User: The target is a bacterial HTH cro/C1-type domain-containing protein, possibly just one domain of it: MQKRTVQRGRPAGSTTFDAELAQAFGVAVRALRTERGIAQETLANLAGIERSHMGKIERGEHAPTLAIIFKIAGALECSTAALMAEAENRLSASET
The starting minibinder is: SKEELDRKLKLLDEDLPELEPANRRLMARFRKKFKGSPEGQKKIEKYSKDMIREIRAVMPEVREARRRVRAS

The predicted pose of the binder on its target:
Amino acid sequence: MQKRTVQRGRPAGSTTFDAELAQAFGVAVRALRTERGIAQETLANLAGIERSHMGKIERGEHAPTLAIIFKIAGALECSTAALMAEAENRLSASET
Amino acid sequence: SKEELDRKLKLLDEDLPELEPANRRLMARFRKKFKGSPEGQKKIEKYSKDMIREIRAVMPEVREARRRVRAS
Repeated sequence: MQKRTVQRGRPAGSTTFDAELAQAFGVAVRALRTERGIAQETLANLAGIERSHMGKIERGEHAPTLAIIFKIAGALECSTAALMAEAENRLSASET
Repeated sequence: SKEELDRKLKLLDEDLPELEPANRRLMARFRKKFKGSPEGQKKIEKYSKDMIREIRAVMPEVREARRRVRAS
């Protein structure tokens, strides 16, 4: 087992681009949400996204569309570019 | 409200020029990560092109909506 547990709590061994992209966005959204002290349900409401869909995004089951990324960034009160940068940053942290 | 809508559209309009560079940086990281995977490279290219297409399609719509709100 890796000493870094966050990465291992999700996928069942997938290493495809699609899986990694979805995970990077999911980790980024969760990180920005938790920094702000916002419950997942609250973020979904603020973004106008169904709760189940928000859960799938945070779990990295599907990368969000551009429209969904806009809604989440707006609800987090950050730019869409900043959300993408956070996903990039979370990818770097996972490569140690 | 009109003021809230204007604020949201302003943020989107200011965000749009930064999206293509941000997408480029993220995709560059994935291109490196999947360097030995031709299938991965193909999917990265497709995603990047689709994202750029969407960004460019949204830009004029946001600008027009903002003009209409501010003119009303």
Where does it sit?

Advisor: Its two helices lie across several target helices and neighbouring loops, spanning target F17, L66, F70 and E88. All structures and binding effects here are computed, not measured. Each mutant is built on and compared with the incumbent, the best design so far.

User: With R29E, K43F and I44V, is binding tightened or loosened?

Advisor: Greatly loosened, in the prediction. Binder R29 forms a salt bridge with target E95 and a hydrogen bond with S92; glutamate loses both and puts its negative charge beside target E88. F43 gives up the bridge to target D18, and the shorter V44 slips off target F17.

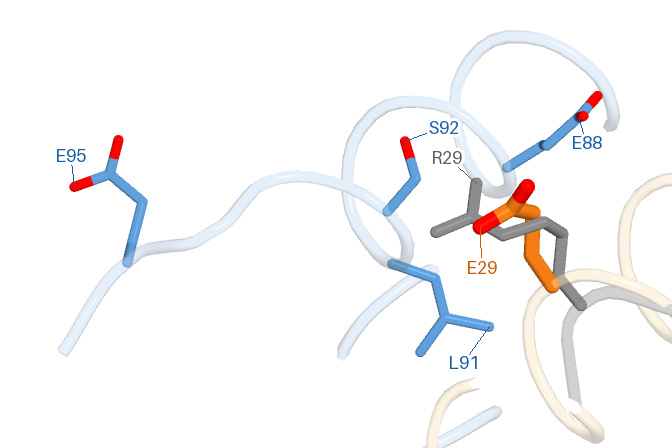
R29E near target E88, S92 and E95, with the old side chain gray, the new orange and target residues blue. In every panel, a dashed line is a polar contact in that particular model; the text counts only contacts that most of the models share.

User: What consequence do E18V, I44F and Y47V have?

Advisor: Predicted binding becomes much weaker, with no reliable placement on the target. Binder I44 and Y47 both cover target F17, so resizing them together may spoil that fit. E18 only grazes the target.

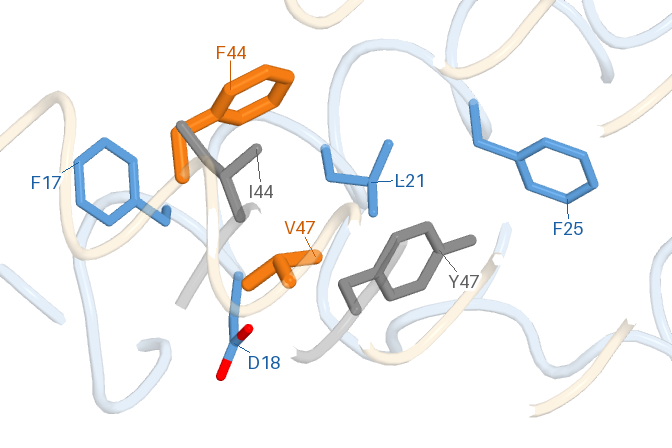
Y47V and I44F with target F17, D18, L21 and F25.

User: Do D15H, R25H and Y47V favour or disfavour binding?

Advisor: They strongly disfavour it in the model. Binder D15 hydrogen-bonds to target T80 and the backbone of T80 and A81, as suits a carboxylate at a helix's start; histidine loses those bonds. H25 reduces a salt bridge with target E88 to a hydrogen bond, and V47 no longer reaches target L21.

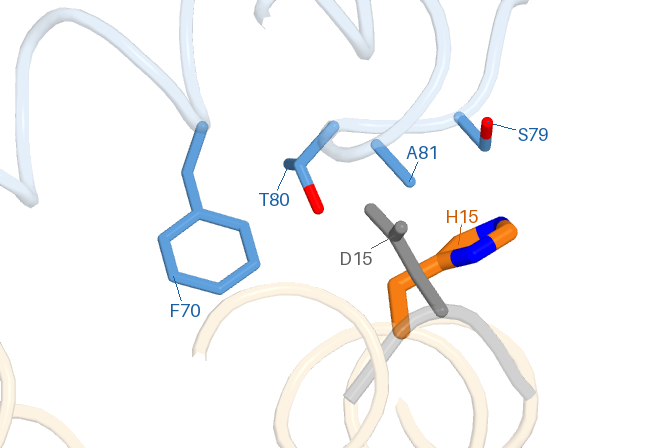
D15H beside target S79, T80 and A81.

User: After K33R and E54D, does binding go down?

Advisor: No, it is predicted to go up, and this mutant becomes the incumbent. Binder K33 merely rests against target E20 and L91. Arginine's broad, charged tip adds salt bridges to target E20 and E95 and a hydrogen bond to S94. D54 keeps its contact with target L66, so R33 is the likelier cause, though it is not isolated.

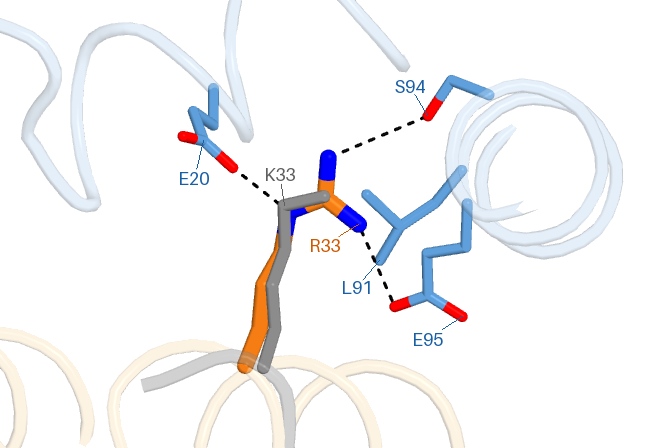
K33R among target E20, L91, S94 and E95.

User: How do F34Y and M51V affect recognition of the target?

Advisor: Modelled recognition suffers. Y34 adds hydrogen bonds to target E20 and the backbone from T15 to F17. But binder M51 lies against target T65, L66 and I69, while valine scarcely reaches L66. The lost packing may outweigh the new bonds.

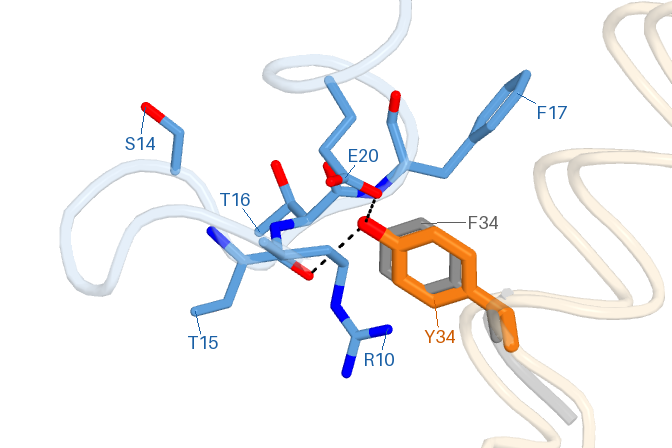
F34Y beside target T15, T16, F17 and E20.

User: Do D15H, F30N and F34D tighten or loosen binding?

Advisor: They loosen it sharply, by the look of the prediction, which finds no dependable arrangement. Polar side chains replace both binder rings covering target F17, probably removing hydrophobic burial, and the aspartate that bonds to target T80 goes too.

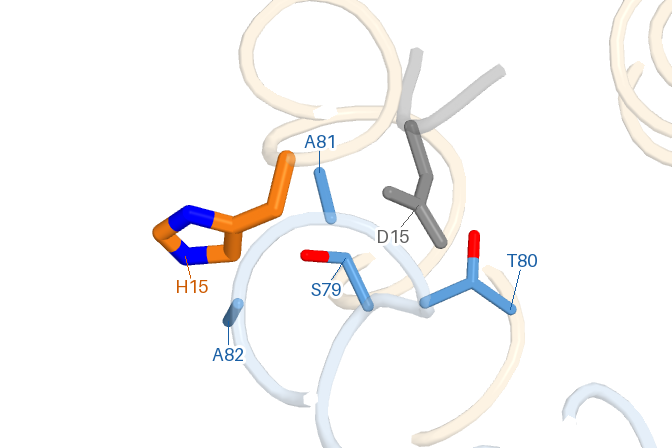
D15H with target S79, T80, A81 and A82.

User: What follows from E18H, P38E and G40N?

Advisor: Computed binding is essentially unchanged, so the incumbent stays. N40 reaches target T16 and F17 and hydrogen-bonds to the F17 backbone, where glycine hardly makes contact. H18 stays peripheral and E38 off the interface. The contacts don't explain why the new bond brings no gain.

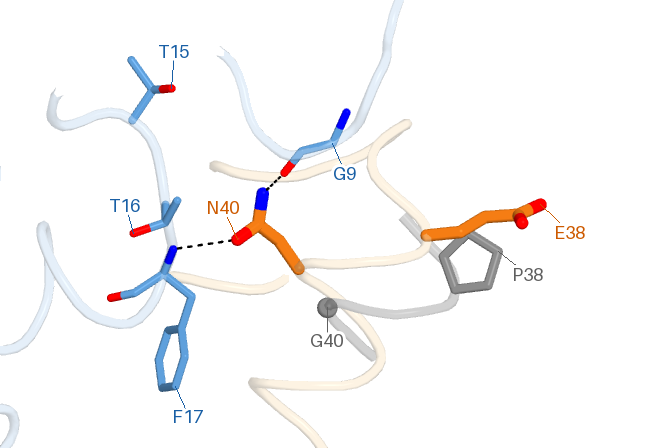
G40N and P38E with target T15, T16 and F17.

User: Is binding favoured by D15I, F30H and V58A?

Advisor: It is heavily disfavoured in the model, leaving the placement uncertain. Isoleucine lacks the carboxylate that bonds to target T80, histidine is a more polar partner for target F17, L21 and L91, and alanine offers target F70 less surface. Any could contribute.

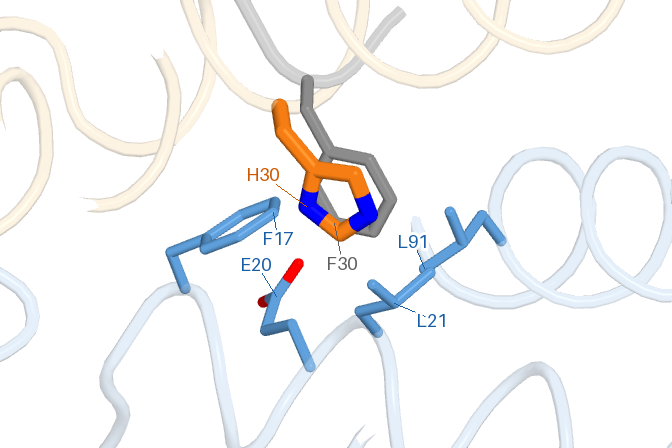
F30H among target F17, E20, L21 and L91.

User: Does binding drop after L12F, I55E and V58A?

Advisor: Yes, steeply in the prediction, and no trustworthy complex emerges. Binder L12 and V58 touch target F70, and I55 touches target L66. Resizing the first two and charging the third plausibly disrupts this oily patch.

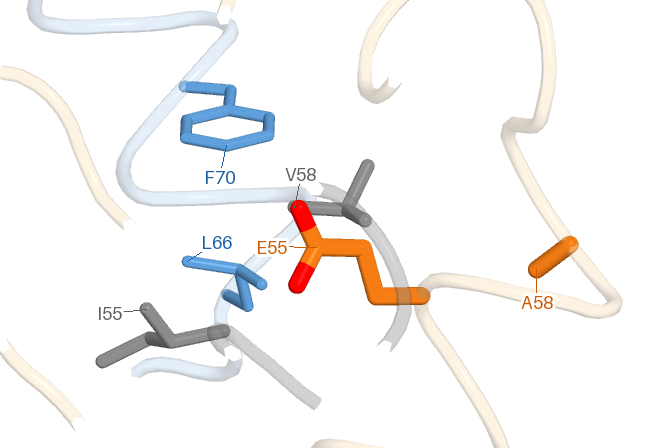
V58A and I55E, laid onto the earlier design's pose, with target L66 and F70.

User: What happens to recognition with E18H, N23L and G40N?

Advisor: Predicted recognition improves, making this the incumbent. N40 again bonds to the backbone of target F17, while H18 and L23 only brush target A81 and M84. Since the similar mutant with P38E stays level, adding L23 or keeping P38 appears to matter. Leucine may stabilise the binder's helix; the contacts give no clear reason.

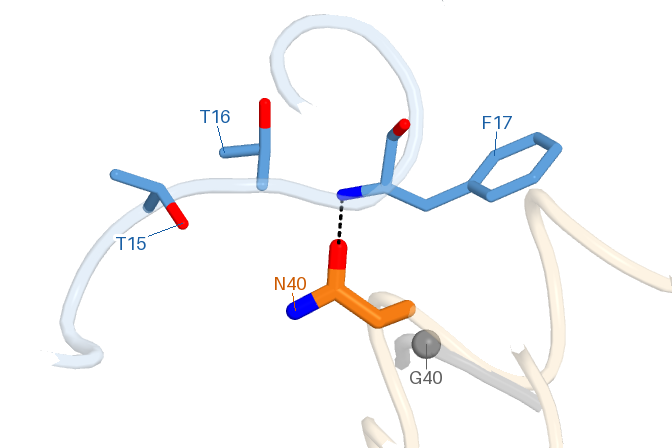
G40N beside target T15, T16 and F17.

User: With L16I and L26K, is binding tighter or looser?

Advisor: Much looser, as modelled. The branched I16 loses leucine's contact with target F70. K26 might seem suited to target E88, yet it only skims it, where leucine sits against it. Binder D15 also loses its bond to the backbone of target A81.

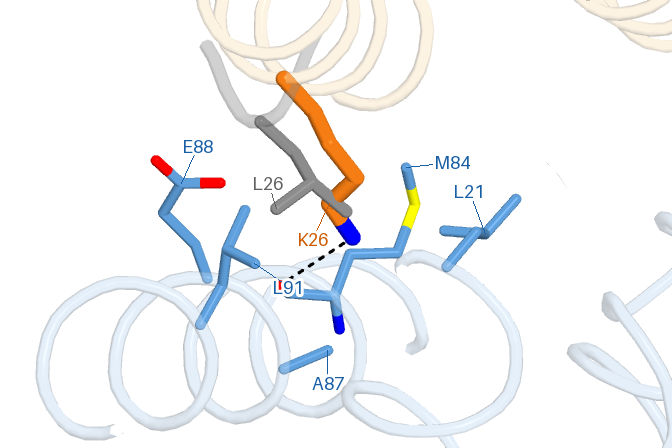
L26K near target M84, A87 and E88.

User: What do L12I, D15N and F30W do to binding?

Advisor: It is expected to become far weaker. I12 still meets target F70, but the neutral N15 loses aspartate's hydrogen bonds to target T80 and A81. The bulkier W30 keeps target F17, L21 and L91 while losing E20.

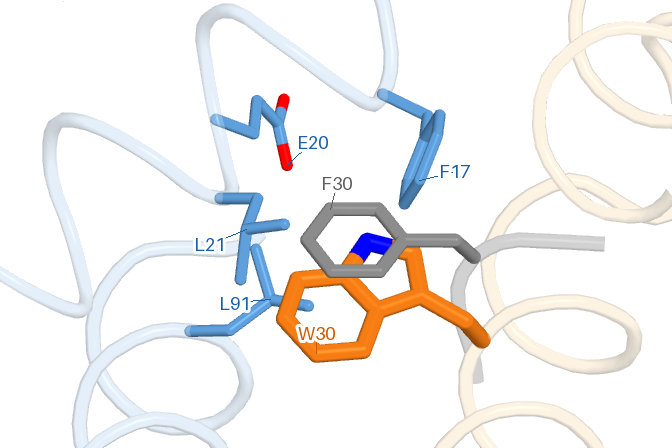
F30W among target F17, E20, L21 and L91.

User: Are L16A, M27Q and I44F favourable or unfavourable?

Advisor: Very unfavourable for predicted binding. A16 falls short of target F70, and the polar Q27 abandons target F17. F44 still touches F17, but binder N40 no longer rests against it, perhaps because the larger ring crowds the area.

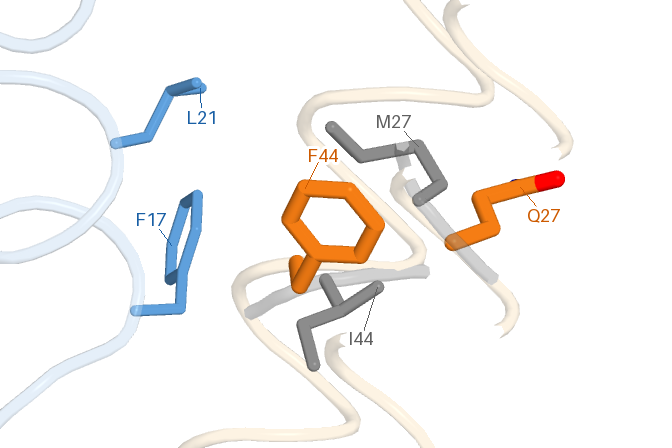
I44F and M27Q with target F17 and L21.

User: After F30L and P60V, does binding fall?

Advisor: No, it stays about level in the model, and neither swap is kept. L30 retains phenylalanine's contacts with target F17, E20, L21 and L91, suggesting that a fitting hydrophobe suffices without a ring. Position 60 stays off the interface.

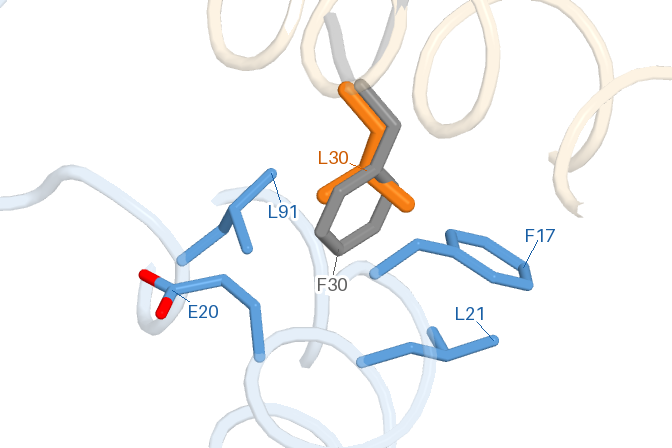
F30L among target F17, E20, L21 and L91.

User: How is recognition affected by R7L, P17E and P60V?

Advisor: It improves in the prediction, and this becomes the incumbent. None of these positions holds a lasting target contact, before or after. Elsewhere, binder L19 gains target M84 and V58 loses target F70. Replacing prolines may steady the helices, but the contacts don't account for the gain.

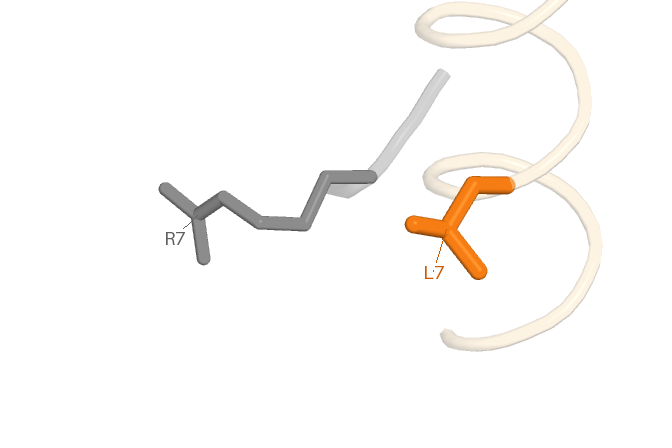
R7L, with no target residue close enough to be drawn.

User: Is binding tightened or loosened by L12E, D15L and R33W?

Advisor: Seemingly neither, in the model, so the incumbent stands. E12 mostly withdraws from target F70, but L15 now meets that ring and keeps a backbone hydrogen bond to target T80, perhaps compensating. W33 retains target L91 and loses arginine's salt bridges, but also its like-charge approach to target R10. Neither D15 nor R33 is therefore indispensable.

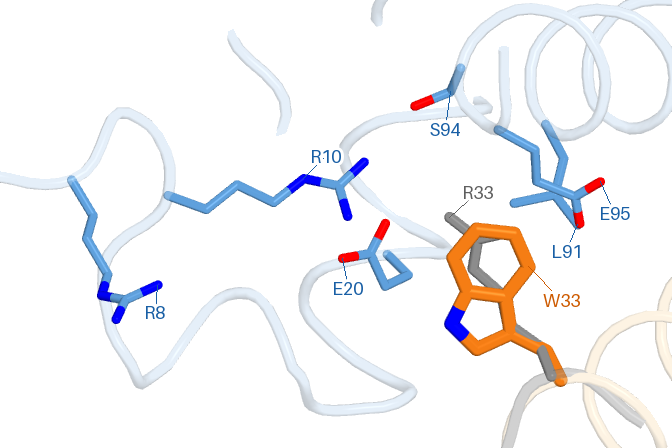
R33W near target R10, E20, L91 and E95.

User: What is the consequence of D15E, L26R and K43E?

Advisor: Computed binding becomes far weaker. The longer E15 still bonds to target T80 but misses A81. R26 trades contact with target E88 for a bond to the M84 backbone, and binder R25 loses its bridge to E88. E43 brings a negative charge near target D18, probably repelling it.

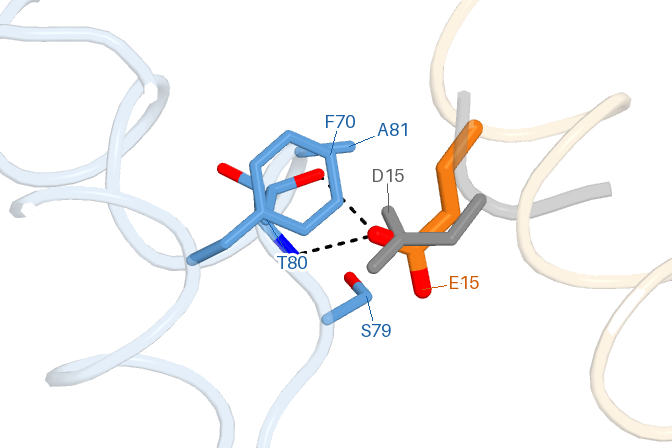
D15E near target F70, S79, T80 and A81.

User: Do R25P, M27Q and Y47Q favour or disfavour binding?

Advisor: They are predicted to disfavour it. P25 forfeits the salt bridge to target E88 and may distort the helix. Q27 again leaves target F17. Q47 keeps F17 but loses tyrosine's contact with target L21 and its hydrogen bond to the P64 backbone.

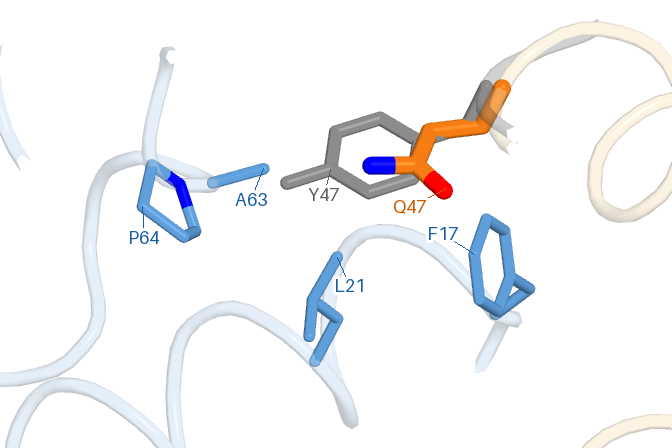
Y47Q with target F17, L21, A63 and P64.

User: Which design is best overall, and what does this target want?

Advisor: The best carries R7L, P17E, E18H, N23L, K33R, G40N, E54D and P60V, and is predicted to bind far better than the start: SKEELDLKLKLLDEDLEHLEPALRRLMARFRKRFKGSPENQKKIEKYSKDMIRDIRAVMVEVREARRRVRAS

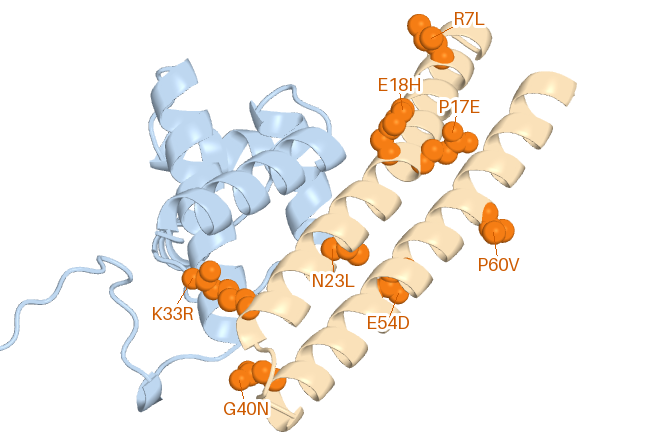
The final complex, target pale blue and binder pale orange, with changed side chains as orange spheres.

Every mutant combines swaps, so individual preferences remain inferences. The predictions favour hydrophobic cover for target F17 and its neighbours from binder M27, F30 (or leucine), F34, I44 and Y47, with N40 bonding to the backbone. They also favour nonpolar L12, L16 and L19 against target F70, and M51 and I55 against target L66.

For the target's acidic E20, E88 and E95, they favour arginines at binder 25, 29 and 33, with leucine at 26. At 15, aspartate suits the backbone of target T80 and A81, though leucine is tolerated alongside L12E and R33W.

The predictions argue against acids at binder 29 or 43, bases at 26, polar replacements around target F17, and shorter side chains at 16, 47 or 51.